The target is an effector-binding domain-containing protein.

Target sequence: MDYEIKLLDLPAQPVLIMHAVLPVEKLPEFFGKAFGGVMAYLGEIGEAPTGMPFGAYYNLDMSALEIEAGFPVAHKLPDRGELLCKEIPAGKFVSTVHRGAYDTMVPAYEAMTEWAKTNHLEPSGVAYEYYLNDPSADPSIVAETEVRFPVKE

Starting binder sequence: MDEERAKELYEELRALLEELRREKREEGDPNAFAYDMAIGVLDIAFVSSGVDVDVLERALEYFKN

The two are predicted to dock like this:
């Protein structure tokens, strides 16, 4: 309900991801494959991600979700099979951190949308979610997710 | 009518995903995390624009088999 919302100005960020257009029922398989594949690739070349795992959601069409999942990396890497190296463009992002289960996220999205409107910012239509901890590792952990909306300049 | 049916299916799908998440968590499977993401996407999509009945029926059928 009470979100601390910020406007960030971020440099371009290299990322290693998988991309898919898939129906919602395929999401669990996709996330496992993407995060596992990126970590396996980085492990083979002796590198580590430079930030938290994330998802990028390009639409909300549950029959054909366009989604990317993966990790920030230090520099550009060669593509490898289904793993792609891309860049999150430099620019401005509306951002907040949601504390709670992922199934309680709607108010964060609503607050960010309203905040952007009030501040005369136009979200580009992509939502980035950075998964800041893993509550499955310890049941006492409250999930923390940073949500970022890139905005048009 | 279609709106009432979509809501019933949404609630059924959500409950099924919660059950699958619980099972994966009890098994210690890291894929439980991915069911959290699926629930989140479902909730945001349904609240923001609604979801068609046939899309919800297809997803339910997939997870039940």
């Amino acid at each position: 309900m009470d979100y601390e919302i910020k406007l960030l100005d971020l440099p371009a960020q290299p990322v290693l991801i998988m991309h898919a257009v898939l129906p919602v029922e395929k999401l669990p398989e996709f996330f496992g494959k993407a995060f596992g594949g990126v970590m396996a690739y980085l492990g083979e070349i002796g590198e580590a991600p430079t930030g938290m795992p994330f998802g990028a959601y390009y639409n909300l069409d549950m029959s054909a979700l366009e989604i990317e999942a993966g990790f920030p990396v230090a520099h550009k890497l060669p593509d490898r099979g289904e793993l792609l190296c891309k860049e999150i463009p430099a620019g401005k992002f509306v951002s907040t951190v949601h504390r709670g289960a992922y199934d309680t996220m709607v108010p964060a999205y609503e607050a960010m949308t309203e905040w952007a409107k009030t501040n005369h910012l136009e979200p580009s239509g992509v939502a980035y979610e950075y998964y800041l901890n893993d509550p499955s590792a310890d049941p006492s952990i409250v999930a923390e997710t940073e949500v970022r909306f890139p905005v048009k300049e | 009518m279609d709106e009432e049916r979509a809501k019933e299916l949404y609630e059924e799908l959500r409950a099924l995903l919660e059950e699958l998440r619980r099972e994966k968590r009890e098994e210690g499977d890291p894929n439980a995390f991915a069911y959290d993401m699926a629930i989140g996407v479902l909730d945001i999509a349904f609240v923001s624009s609604g979801v068609d009945v046939d899309v919800l029926e297809r997803a339910l059928e997939y997870f039940k088999n």

All structures and binding effects described here are model predictions, and experiments might show something different.

## Step 1: position 62

With phenylalanine in place of Tyr62 in the binder's third helix, predicted affinity is essentially unchanged. Either ring rests against the target's Glu25 and Lys26, which suggests that the tyrosine hydroxyl adds little. The starting design remains the incumbent.

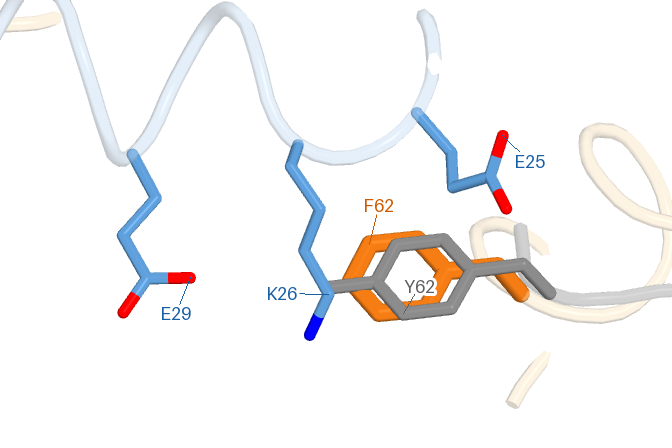
Phenylalanine in place of Tyr62 near the target's Glu25, Lys26 and Glu29, with the old side chain gray, the new one orange and target residues blue. These views use one predicted model apiece and draw its polar contacts as dashes; the text goes by what most predictions agree on, which may be fewer bonds.

## Step 2: positions 44 and 58

Proline in place of Ile44 in the second helix, together with asparagine in place of Arg58 in the third, ranks far worse. Ile44 lay against the target's Leu60 and Tyr109, and Arg58 formed a salt bridge with its Glu25. The variant cannot be placed reliably on the target. Proline tends to disrupt helices and asparagine lacks arginine's charge, so either could be responsible.

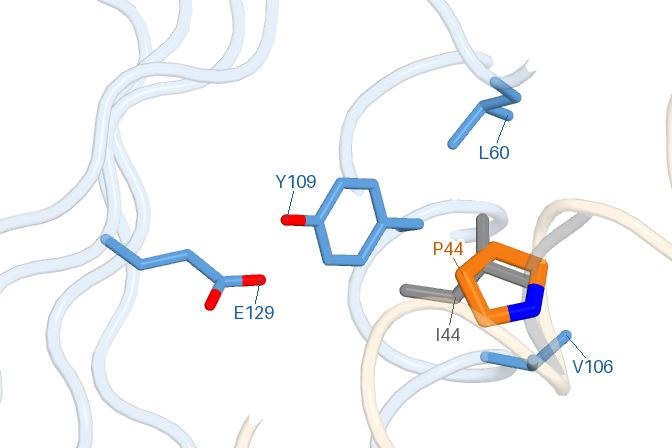
Proline in place of Ile44, with the target's Leu60, Val106, Tyr109 and Glu129.

## Step 3: position 34

Computed binding goes up with tyrosine in place of Ala34 in the second helix. Alanine touches the target's Pro28 and Phe31, and tyrosine extends that contact to Gly32 and Phe35. Since glycine has no side chain, it probably leaves room for a flat ring to lie against the target helix. Although the binder's Arg14, Phe33 and Met37 give up some packing, this design becomes the incumbent.

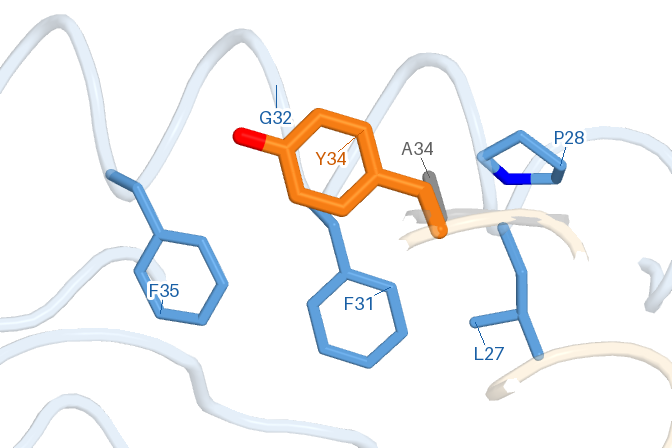
Tyrosine in place of Ala34, with the target's Leu27, Pro28, Phe31, Gly32 and Phe35.

## Step 4: position 37

Isoleucine in place of Met37, also in the second helix, ranks about the same as the incumbent. Both side chains meet the target's Phe31 and Tyr131, so this aromatic patch appears to accept flexible and branched hydrophobic residues of similar size. The incumbent keeps methionine.

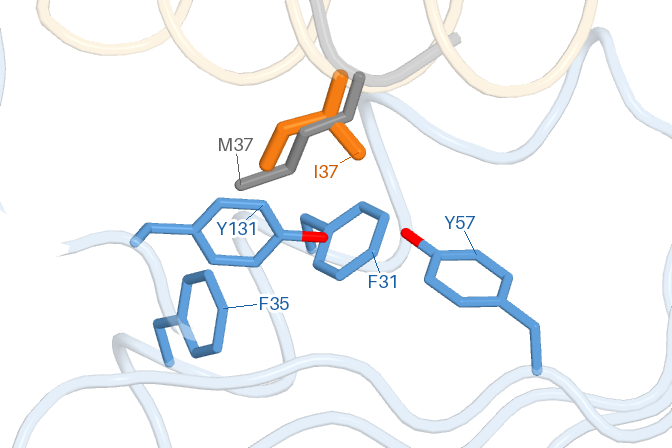
Isoleucine in place of Met37, with the target's Phe31, Phe35, Tyr57 and Tyr131.

## Step 5: position 34

With leucine in place of Tyr34, predicted affinity falls sharply. Leucine reaches the target's Pro28 and Phe31 but not Gly32 or Phe35, and the neighboring binder residue Phe33 loses the target's Tyr131. Hydrophobicity alone seems a poor substitute for the length and flatness of the ring, and tyrosine stays.

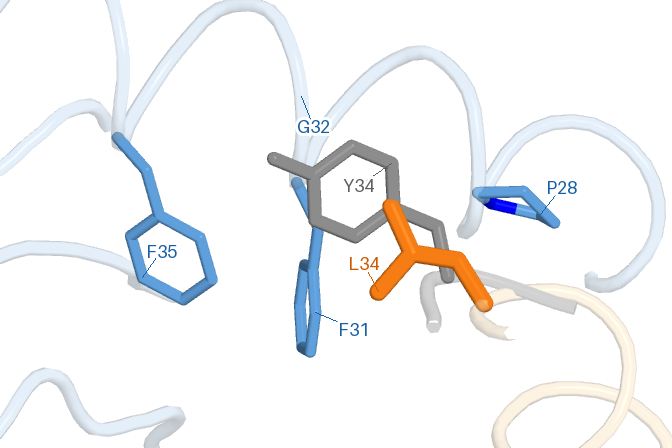
Leucine in place of Tyr34, with the target's Pro28, Phe31, Gly32 and Phe35.

## Step 6: positions 40 and 45

Phenylalanine in place of Gly40 and tyrosine in place of Ala45, both in the second helix, are together predicted to be very harmful. Gly40 only grazed the target's Tyr102, while Ala45 sat against its Met62. No dependable binding arrangement emerges for the variant. One or both rings may be too bulky where the helix runs close to the target.

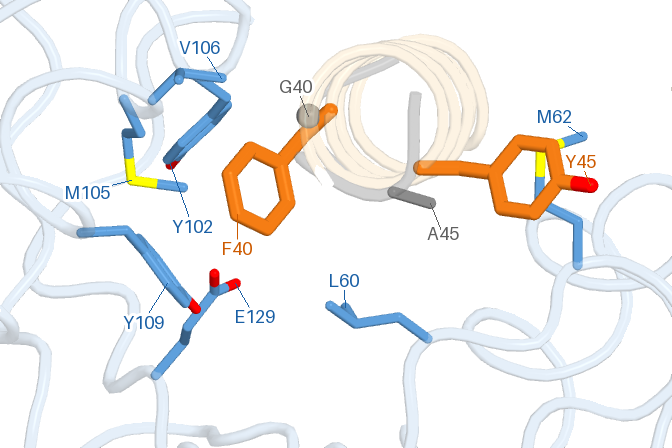
Phenylalanine in place of Gly40 and tyrosine in place of Ala45, with the target's Leu60, Met62, Tyr102, Met105, Val106, Tyr109 and Glu129.

## Step 7: position 34

Serine in place of Tyr34 ranks worse. It forms hydrogen bonds to the target backbone at Pro28 and Gly32, but no longer touches Phe31 or Phe35. These bonds may offset some of the lost ring packing, which would explain why serine fares less badly than leucine. Tyrosine is retained.

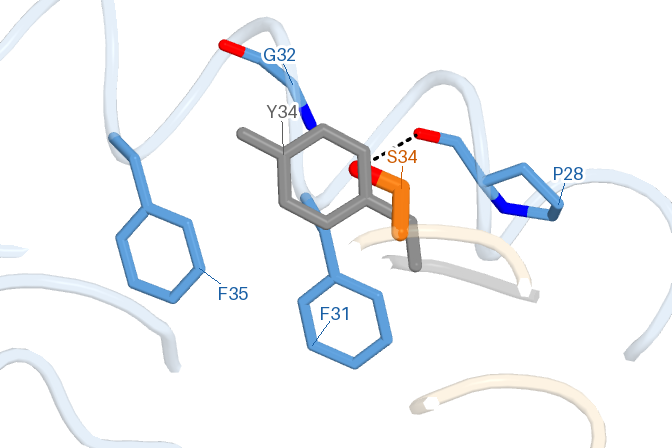
Serine in place of Tyr34, with the target's Pro28, Phe31, Gly32 and Phe35.

## Step 8: position 37

Computed binding goes down with valine in place of Met37. Valine keeps the target's Phe31 and Tyr131 and even adds Tyr102, so the contacts alone do not explain the result. Because the similarly branched isoleucine is tolerated, valine may simply be too small to fill the space.

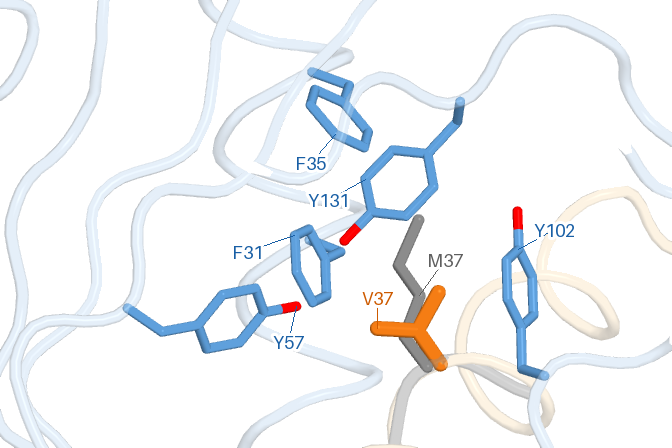
Valine in place of Met37, with the target's Phe31, Phe35, Tyr57, Tyr102 and Tyr131.

## Step 9: position 34

Isoleucine in place of Tyr34 ranks far worse. The ring that spanned the target's Pro28, Phe31, Gly32 and Phe35 is gone, and the binder's placement becomes too uncertain to describe new contacts. As with leucine, a branched aliphatic group seems ill suited to this surface.

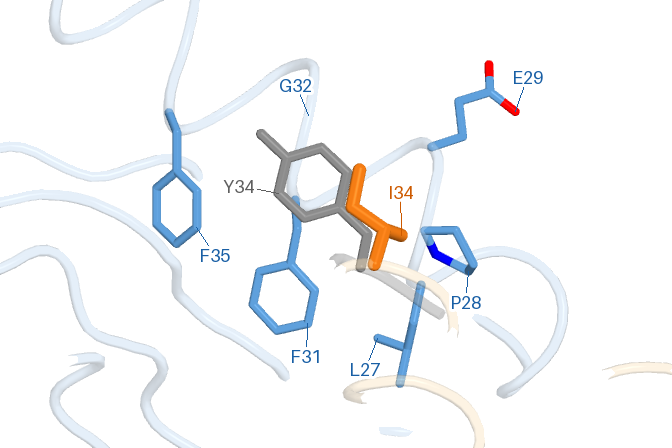
Isoleucine in place of Tyr34, with the target's Leu27, Pro28, Glu29, Phe31, Gly32 and Phe35.

## Step 10: position 47

Predicted affinity falls with leucine in place of Val47, late in the second helix. Both residues touch the target's Val106, so the larger side chain finds no new partner. The contacts give no clear reason for the decline, and valine stays.

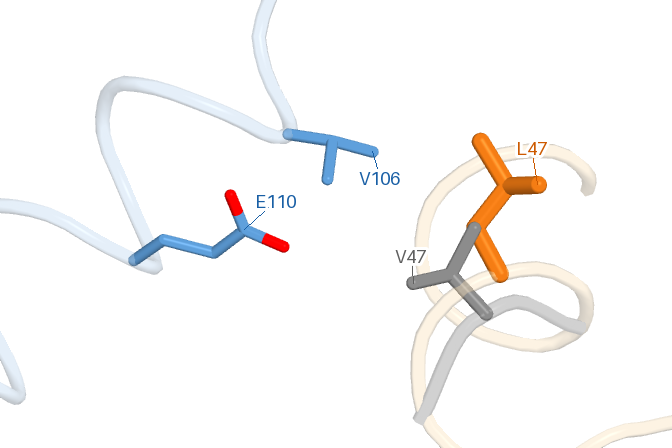
Leucine in place of Val47, with the target's Val106 and Glu110.

## Step 11: position 35

Isoleucine in place of the binder's Tyr35, in the second helix, is predicted to be helpful. The side chain still rests on the target's Pro28, but nearby the binder's Asp36 gains a hydrogen bond to the backbone of the target's Tyr102, and Met37 regains contact with that same residue. The benefit may therefore come from a better seating of the helix. This design is the new incumbent.

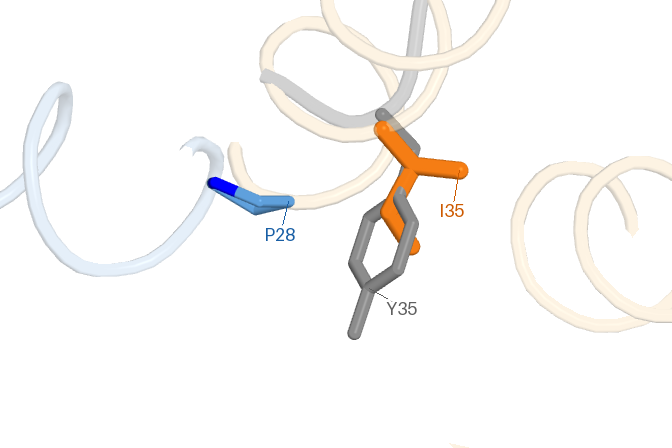
Isoleucine in place of Tyr35, with the target's Pro28.

## Step 12: positions 37 and 49

With isoleucine in place of Met37 and valine in place of Ser49, computed binding goes up. Ile37 keeps methionine's contacts with the target's Phe31, Tyr102 and Tyr131. At the end of the second helix, where serine had no lasting contact, Val49 meets the target's hydrophobic Leu60. Meanwhile the binder's Ile44 loses Leu60, and its Val41 loses the target's Leu65.

The neutral result for Ile37 in step 4 points toward Val49 as the source of the gain, but that test used an earlier incumbent and valine is not tested alone. Both replacements are carried forward.

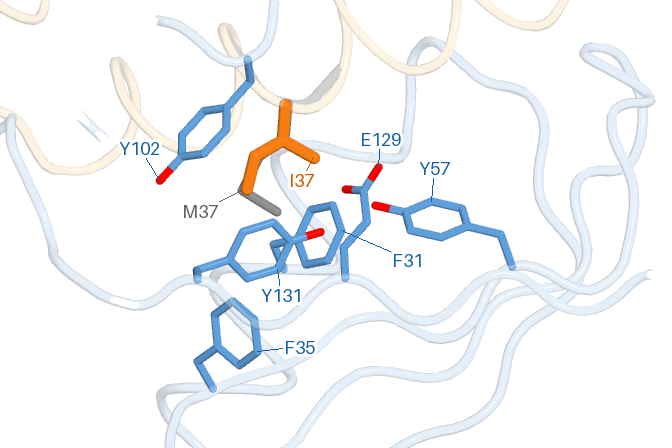
Isoleucine in place of Met37, with the target's Phe31, Phe35, Tyr57, Tyr102, Glu129 and Tyr131.

## Step 13: position 29

Glutamate in place of Asp29, in the binder loop before the second helix, ranks worse. Neither residue makes sustained contact with the target, and the charge is the same, so the interface offers no explanation. Aspartate, which may better support the loop's shape, is kept.

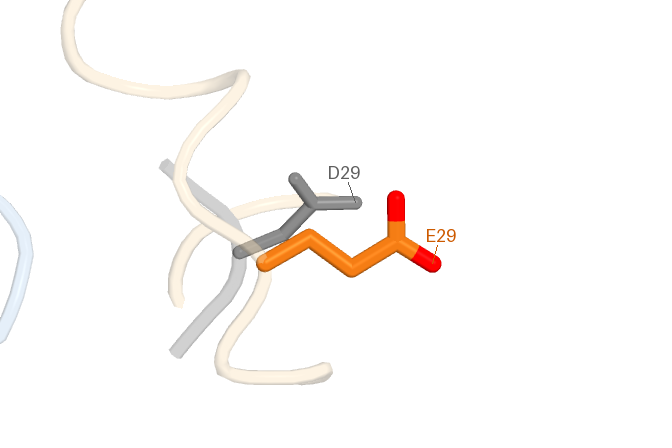
Glutamate in place of Asp29, with no target residue near enough to be drawn.

## Step 14: positions 51 and 62

Arginine in place of Val51, in the loop after the second helix, and glutamine in place of Tyr62 make predicted affinity fall steeply. Val51 lay against the target's Met62, whereas arginine finds no stable partner. Glutamine leaves the target's Glu25 and Lys26 for Pro23. The binder also shifts, and its Phe33 loses the target's Tyr131. Both replacements exchange a packing surface for a flexible polar chain, and their effects cannot be separated.

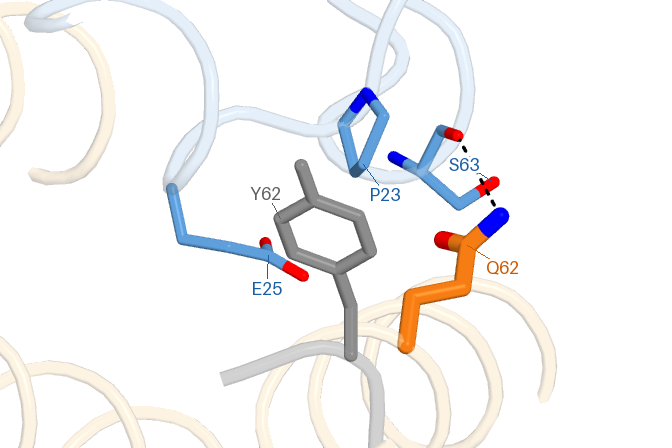
Glutamine in place of Tyr62, with the old binder overlaid on the new pose and the target's Pro23, Glu25 and Ser63 drawn.

## Step 15: position 45

Asparagine in place of Ala45 is predicted to be harmful. It touches the target's Leu60 and Met62 as alanine does, while the binder's Val41 trades the target's Met62 for Leu65. A polar amide probably sits poorly against these hydrophobic side chains, and alanine remains.

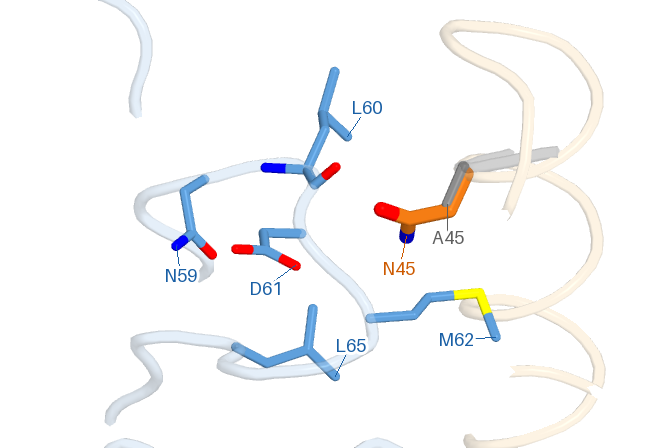
Asparagine in place of Ala45, with the target's Asn59, Leu60, Asp61, Met62 and Leu65.

## Step 16: position 33

Computed binding goes down markedly with leucine in place of Phe33, early in the second helix. Phenylalanine contacts the target's Tyr102 and Tyr131. Leucine keeps Tyr102 and picks up Pro135 but loses Tyr131, which suggests that this pair of tyrosines favors an aromatic partner. Phenylalanine stays.

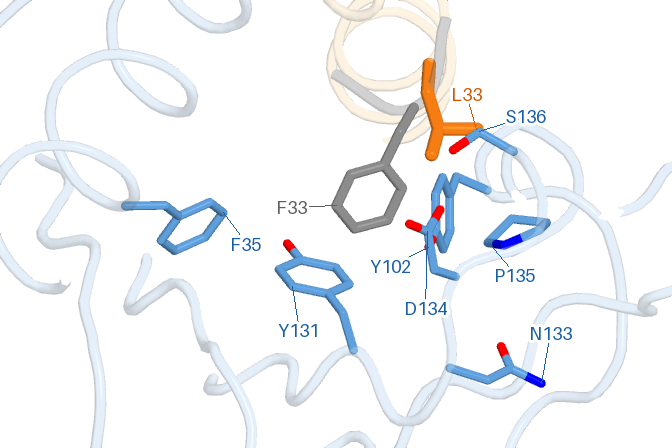
Leucine in place of Phe33, with the target's Phe35, Tyr102, Tyr131, Asn133, Asp134, Pro135 and Ser136.

## Step 17: position 43

With glutamine in place of Asp43 in the second helix, predicted affinity rises. Aspartate only brushes the target's Asp103 and Val106. The longer glutamine packs against both and forms a hydrogen bond to the Asp103 backbone, and removing a negative charge beside that acidic residue probably helps too. The binder's Arg14 loses its own bond to that backbone and Arg21 loses its salt bridge with Asp103, yet this design becomes the incumbent.

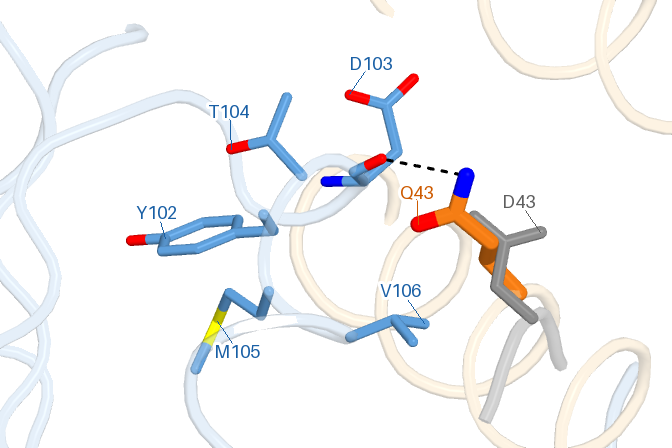
Glutamine in place of Asp43, with the target's Tyr102, Asp103, Thr104, Met105 and Val106.

## Step 18: positions 14 and 20

Lysine in place of both Arg14 and Leu20, in the first helix, is predicted to be harmless but brings no gain. Lys14 preserves the salt bridge to the target's Asp103, so either positive side chain appears adequate. Position 20 stays clear of the interface before and after, and the incumbent stands.

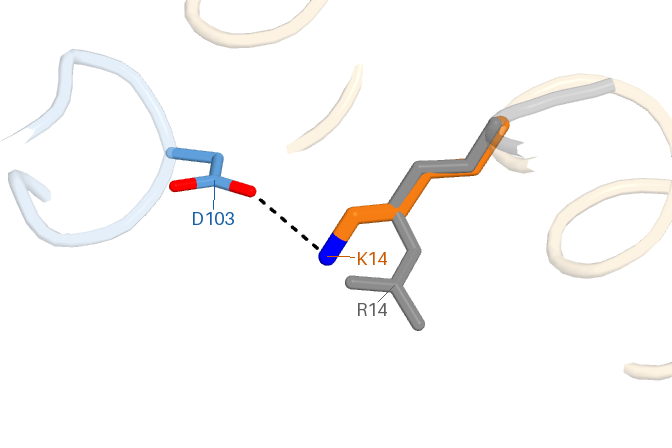
Lysine in place of Arg14, with the target's Asp103.

## The best design and what the target favors

The best design is the incumbent from step 17, which carries Tyr34, Ile35, Ile37, Gln43 and Val49. It ranks far better than the starting design, and its interface is predicted with confidence.

Final binder sequence: MDEERAKELYEELRALLEELRREKREEGDPNAFYIDIAIGVLQIAFVSVGVDVDVLERALEYFKN

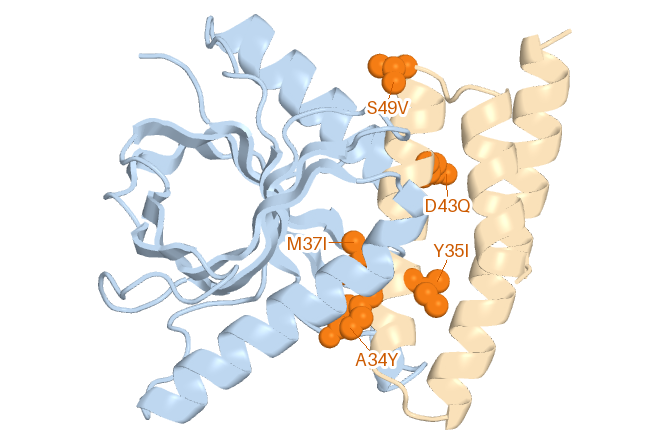
The final complex, with the target pale blue, the binder pale orange and side chains that differ from the start shown as orange spheres.

The predictions favor an interface carried mainly by the binder's second helix. They call for aromatic rings at position 33, against the target's Tyr102 and Tyr131, and at position 34, across its Pro28, Phe31, Gly32 and Phe35. Isoleucine suits position 35, and position 37 takes isoleucine or methionine over the smaller valine. Position 43 favors a neutral glutamine that reaches the target's Asp103 backbone, while position 14 pairs with that aspartate through either arginine or lysine.

Compact hydrophobic residues suit the far end of the helix: Ala45 against the target's Leu60 and Met62, Val47 against Val106 and, less certainly, Val49 against Leu60. In the third helix, either tyrosine or phenylalanine serves at position 62.

The predictions argue against giving up the ring at 33 or 34, placing a polar amide at 45, or lengthening Val47 or Asp29. They also disfavor, though only as tested in pairs, proline at 44 with asparagine at 58, bulky rings at 40 and 45, and flexible polar residues at 51 and 62.